Side-chain requirements for a minibinder against a HEAT repeat protein

The target was a HEAT repeat domain-containing protein from Enterobacterales, and the sequence used may represent a single domain of it.

Target sequence: MSTTAISRLVDLTRDTNNDVKTAAIYALGESGYKTTATISRLTDLTRDINNDVKIAAIKALGRILRPDTATH

Starting minibinder, 74 residues: SPDARFLASLGGFTLATLARIAAIVIGAAEDMISQLVRKLKSGKGTKKDARTVRELRESLRPFLRVRDIVRAAM

The site lay mostly on the target's helices, where the nonpolar I39, I55, I58, L61 and L65 sat among polar and charged residues such as T43, T46, R47, N51 and K59. Target loops added K34, R66 and P67. The binder addressed this surface with three helices and a loop.

All structures and effects on binding described here came from computation rather than experiment. In each round, a script made one or more swaps in the best design so far, called the reference, and the variant was compared with it. Swaps always refer to binder residues.

1. The swaps R5Q in helix 1 and L56K in helix 3 made predicted binding much weaker. Binder R5 had no persistent contact with the target, whereas L56 had rested against target I55 and I58. The variant could not be placed reliably on the target. A charge introduced into a nonpolar contact was the likely cause, although this round did not separate the swaps. The starting design remained the reference.

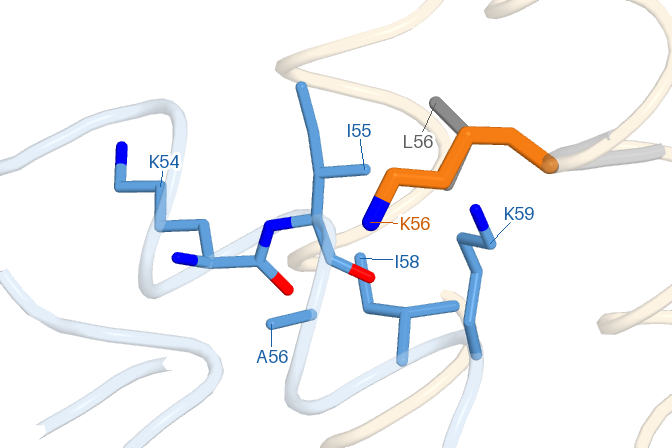
L56K, with the variant laid onto the earlier pose, showing the old side chain in gray, the new one in orange and target residues including I55, I58 and K59 in blue. Each close-up shows one of several predicted models, with close polar atoms joined by dashes; the discussion ignores those that don't recur across predictions.

2. F13L, in the binder's loop, left predicted affinity essentially unchanged. Phenylalanine had lain against target T36 and I39, which the smaller leucine only grazed. The aromatic ring therefore seemed dispensable, at least when a sizeable nonpolar side chain took its place. The swap was not kept.

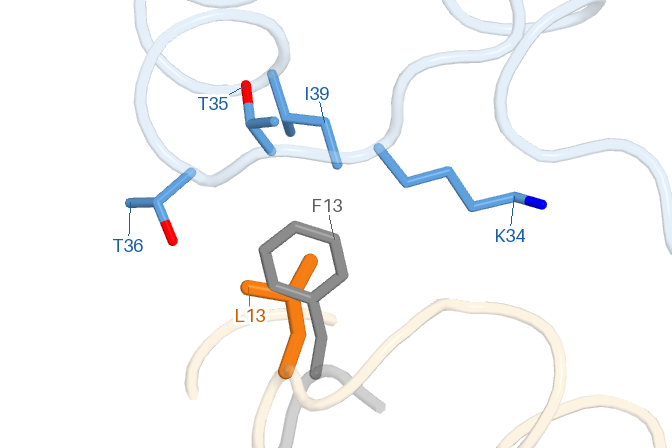
F13L beside target K34, T35, T36 and I39.

3. Together, R5A in helix 1 and K48F in helix 3 had no appreciable effect on predicted binding. Neither position engaged the target consistently before or after the change, which probably explained why both positive charges could be removed. The reference stayed as it was.

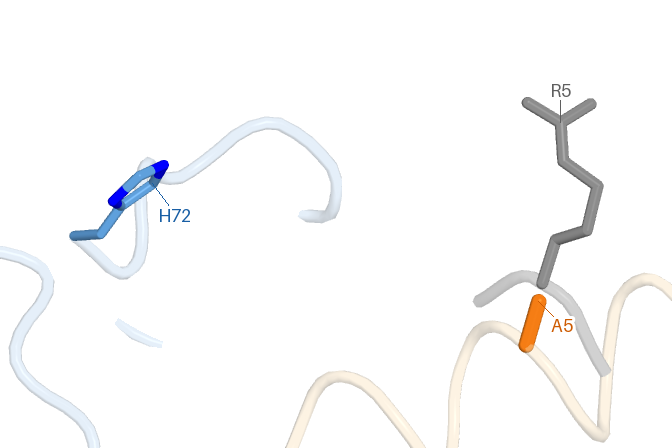
R5A shown with target H72.

4. With R5H alone, predicted affinity was again about the same. Histidine, like arginine and alanine, found no lasting partner on the target, suggesting that this helix 1 position contributed little to the interface. Arginine was retained.

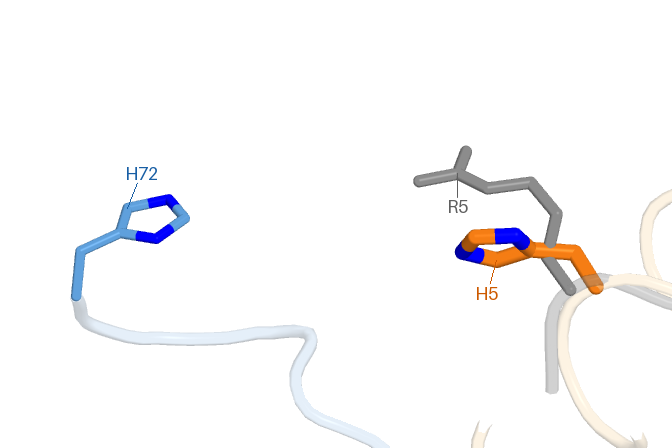
R5H shown with target H72.

5. S9Q, in helix 1, was predicted to stabilize the complex. Serine had formed a backbone hydrogen bond with target K34, whereas glutamine lay against that residue, and its greater length may have provided a better fit to the long lysine side chain. Elsewhere, binder F6 lost contact with target P67, and binder R20 came near the similarly charged target R47. Neither shift looked favorable, so the contacts explained the gain only in part. This variant became the reference.

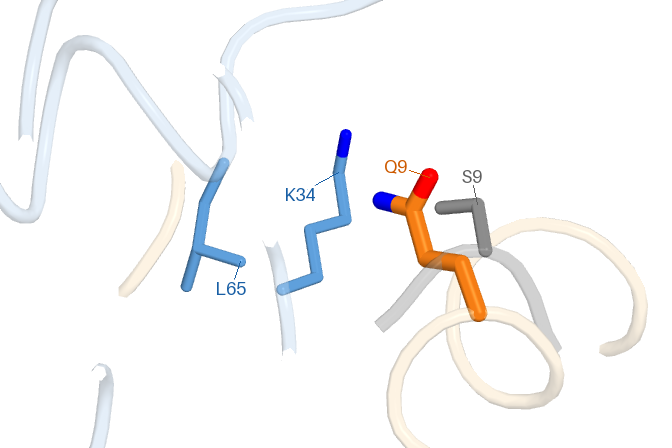
S9Q near target K34 and L65, with the old binder laid onto the new pose.

6. Predicted affinity decreased sharply with L56E. The helix 3 leucine had covered target I55 and I58, and with glutamate there no dependable binding arrangement emerged. Variants carrying either charge at this position had now fared badly. The likely reason was that charged groups are costly to remove from water, and isoleucines offer them no compensating partner. Leucine was retained.

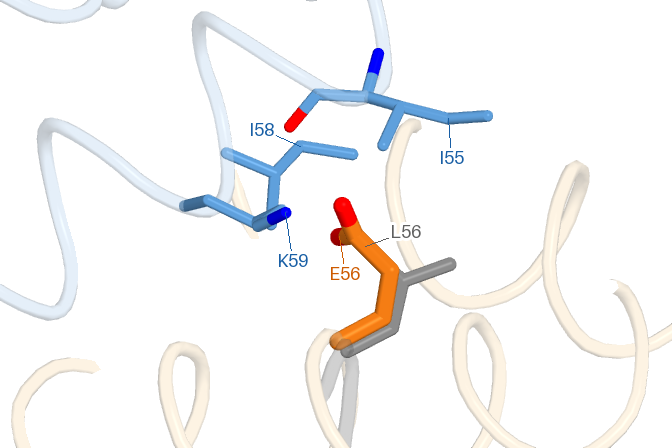
L56E near target I55, I58 and K59, with the variant laid onto the earlier pose.

7. V25R, in helix 2, was predicted to destabilize the complex severely. Valine had made only glancing contact with target T43, T46 and L61, yet the arginine variant had no well-defined position on the target. The small valine probably occupied a space unable to accept a long, charged side chain, so light contact did not imply freedom to change. The variant was discarded.

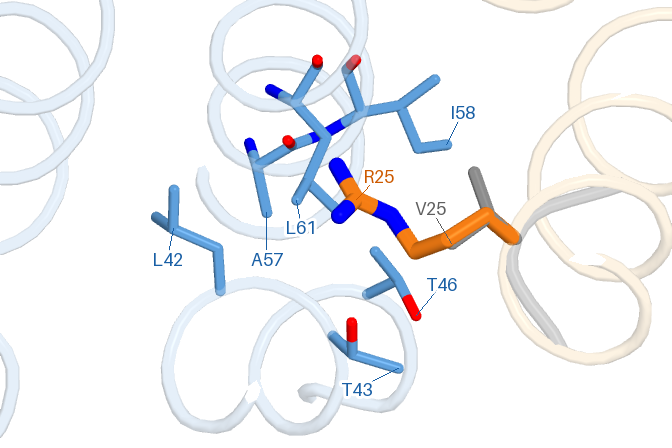
V25R near target T43, T46, I58 and L61, with the variant laid onto the earlier pose.

8. Predicted binding was weaker when F13P in the loop was combined with I24L in helix 2. Proline kept the contact with target I39 but lost T36. Leucine still met target T43, while a backbone hydrogen bond to target R47 replaced the packing against it. Among other shifts, binder Q9 moved from target K34 to P67, and binder P62 left target L65. A stiffer loop or the altered branching at position 24 could have been responsible. Neither swap was carried forward.

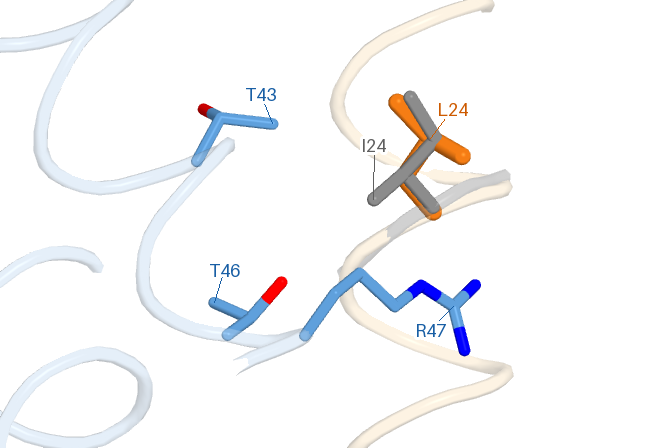
I24L beside target T43, T46 and R47.

9. The helix 2 swaps V25Y and A29Q caused a large decrease in predicted affinity. Valine had sat close to target T43, T46 and L61, and alanine against target I58; the variant yielded no trustworthy model of the complex. Both swaps added bulk and polarity where the helices approached closely. Crowding would also fit the V25R result, although the share due to each swap was unknown. The reference was unchanged.

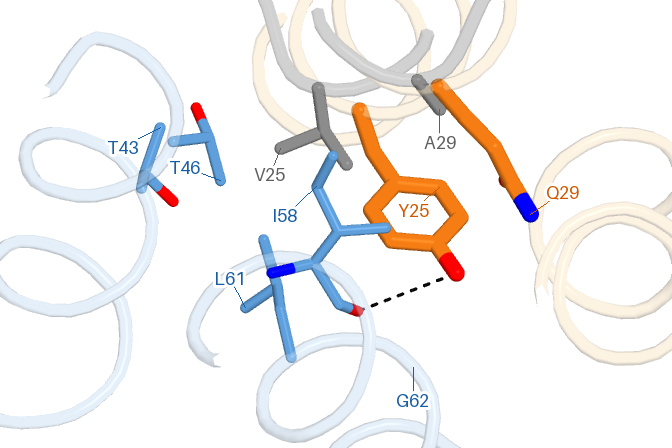
V25Y and A29Q with target T43, T46, I58, L61 and G62.

10. Q9S in helix 1, paired with I24E in helix 2, weakened predicted binding. The restored serine recovered its backbone hydrogen bond with target K34. Glutamate stayed against target T43 and formed a salt bridge with target R47, where isoleucine had simply packed, and binder R20 no longer lay near that arginine. These apparently favorable electrostatics were not enough. Because Q9S undid an earlier gain, the loss could not be assigned to I24E alone, and both swaps were dropped.

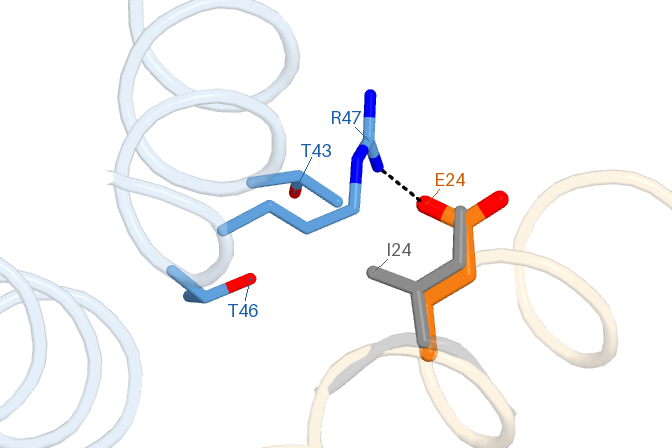
I24E beside target T43, T46 and R47.

11. On its own, I24N was predicted to destabilize the complex. Asparagine preserved the contact with target T43 but lost that with R47. Binder R20 again moved away from target R47, and binder F63 gained contact with target G62, without making up the difference. Isoleucine's branched, nonpolar shape probably suited the threonine and the aliphatic stem of the arginine, a reading compatible with the leucine and glutamate variants. Isoleucine stayed.

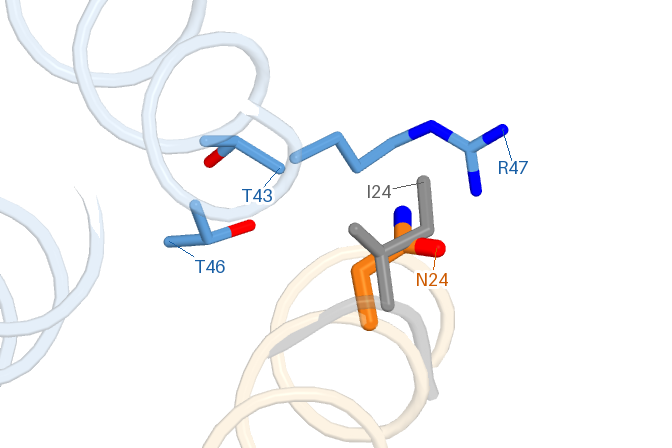
I24N beside target T43, T46 and R47.

12. The charge reversal K48D, in helix 3, made little difference to predicted binding. Neither lysine nor aspartate held a contact with the target, in keeping with the earlier tolerance of phenylalanine. The approach of binder R20 to target R47 disappeared without benefit, suggesting that this repulsion mattered little. The swap was not adopted.

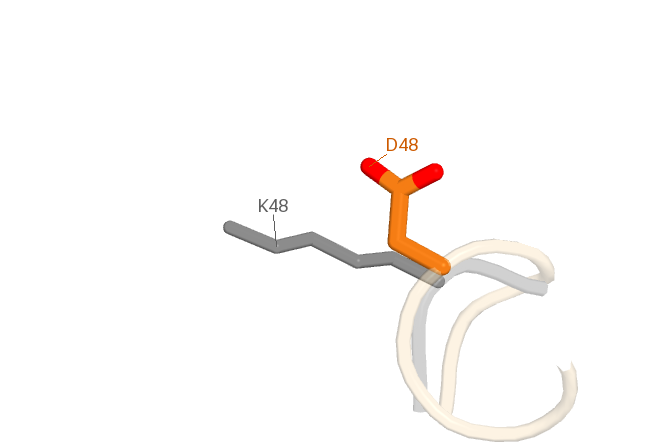
K48D, with no target residue near enough to be drawn.

13. Predicted affinity increased with M32Q in helix 2 and F63L in helix 3. Methionine had lain against target N51 and I55; glutamine kept the I55 contact and hydrogen-bonded to N51, as suits an amide at the border between polar and nonpolar surface. At position 63, leucine retained target L65 and exchanged L61 for G62. Binder F6 also gained contacts with target K34, L65 and R66, while binder S59 and P62 drew back from target I58 and L65, respectively. The gain could have come from either swap or from this wider resettling. Both swaps entered the reference.

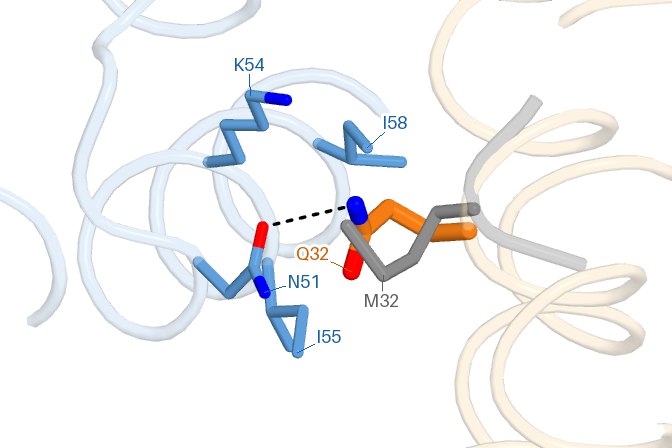
M32Q among target N51, K54, I55 and I58.

14. F6I, in helix 1, gave weaker predicted binding. Phenylalanine had spanned target K34, L65, R66 and P67, of which isoleucine reached only P67. The effect extended to helix 3, where binder L63 lost target L65, and binder V66 and I69 lost target P67. The broad ring thus appeared to help seat both helices at this end of the site, and it was retained.

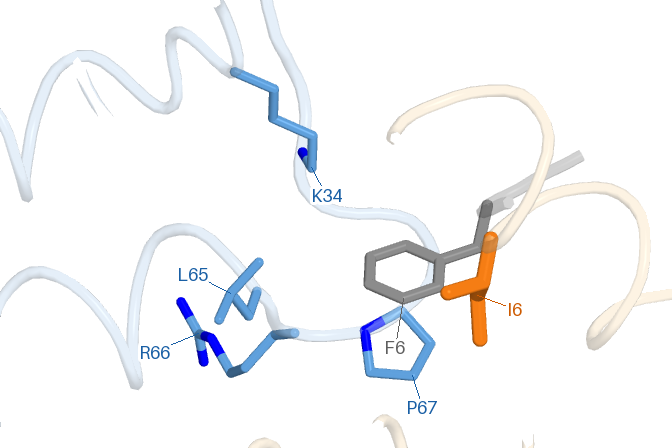
F6I with target K34, L65, R66 and P67.

15. Combining F13A in the loop with P62A in helix 3 was predicted to destabilize the complex greatly. Alanine 13 merely brushed target T36 and no longer reached I39, while alanine 62 kept target R66 but lost G62. Binder F6 and Q9 also parted from target K34, and binder L63 from target L65. Since leucine had been tolerated at position 13 and the proline variant had fared worse, a minimum of nonpolar bulk may have been needed there. P62A could equally have contributed, and both swaps were rejected.

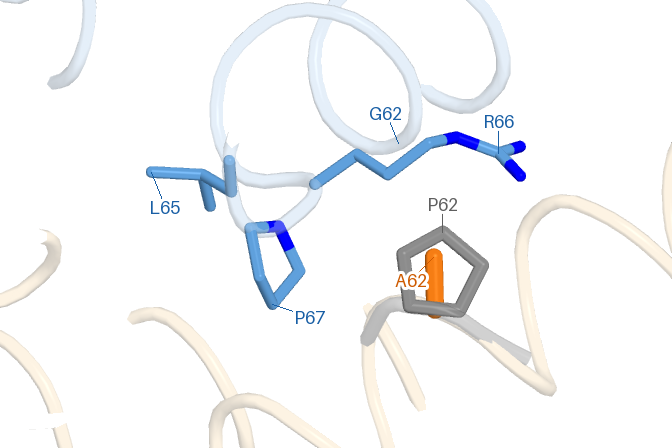
P62A with target G62, L65, R66 and P67.

16. Q35M in helix 2 and S59Q in helix 3 lowered predicted affinity. Position 35 only skimmed target N51 in either form. Serine 59 had been in slight contact with target I58, K59 and G62, whereas glutamine pressed against K59 and G62 and hydrogen-bonded to the backbone of target R63. However, binder V25 lost target T46, and binder P62 lost target G62. The longer side chain may have gained its contacts at the expense of existing packing, though the swaps were not tested separately. Neither was kept.

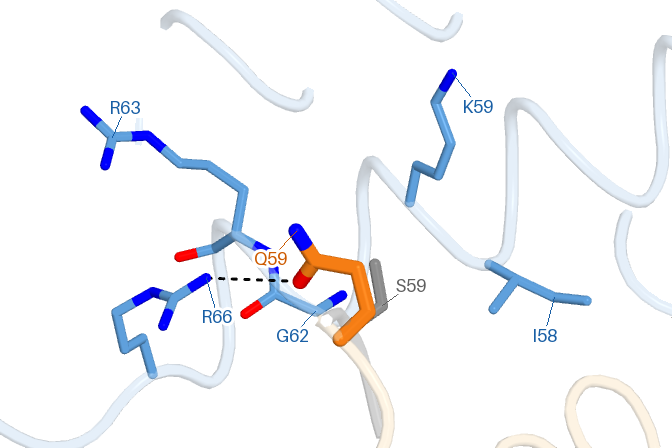
S59Q near target I58, K59, G62, R63 and R66.

17. Predicted binding was far weaker with F6L in helix 1 and A28D in helix 2. Leucine held only target K34, giving up L65, R66 and P67. Alanine 28 had sat against target I58, whereas aspartate met and hydrogen-bonded to target T46. Binder V25 and S59 gained contacts, but binder Q32 lost target I55, and binder L63 lost target G62 and L65. Removing the ring probably hurt, as it had with F6I, and a charge beside the nonpolar patch may have added to the cost. The reference was retained.

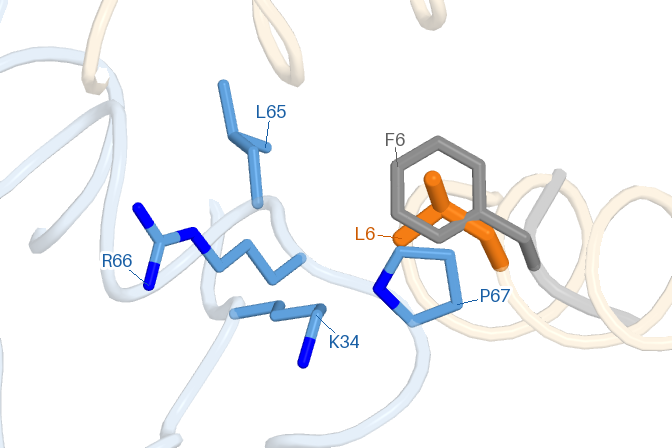
F6L with target K34, L65, R66 and P67.

The best design overall was that of round 13, which carried S9Q, M32Q and F63L. Its predicted binding was much stronger than that of the starting design, and its interface was modelled with confidence.

Final sequence: SPDARFLAQLGGFTLATLARIAAIVIGAAEDQISQLVRKLKSGKGTKKDARTVRELRESLRPLLRVRDIVRAAM

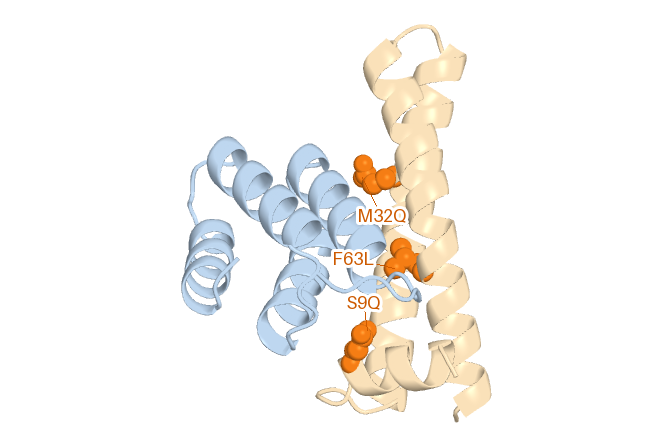
The final complex, with the target in pale blue, the binder in pale orange and the side chains changed by S9Q, M32Q and F63L as orange spheres.

Taken together, the predictions favored a closely fitted nonpolar center over target I55, I58 and L61, supplied by binder L56 and the small side chains of V25, A28 and A29. On one side, they favored isoleucine at binder position 24 against target T43 and R47, and phenylalanine or leucine at position 13 near target T36 and I39. On the other, they favored an aromatic ring at binder position 6 against target K34 and L65 to P67, a region also covered by binder L10, P62, L63, V66 and I69.

Polar side chains suited the margins. Glutamine was preferred to serine at binder position 9, beside target K34, and binder Q32 hydrogen-bonded to target N51, although its predicted benefit was seen only together with L63. Binder E55 formed a salt bridge with target K59 but was never varied, while positions 5 and 48 appeared tolerant. The predictions disfavored variants that put charge or bulk into the center, removed the ring at position 6, greatly shortened the side chain at position 13, or gained a hydrogen bond or salt bridge at positions 24, 28 or 59 while giving up established packing.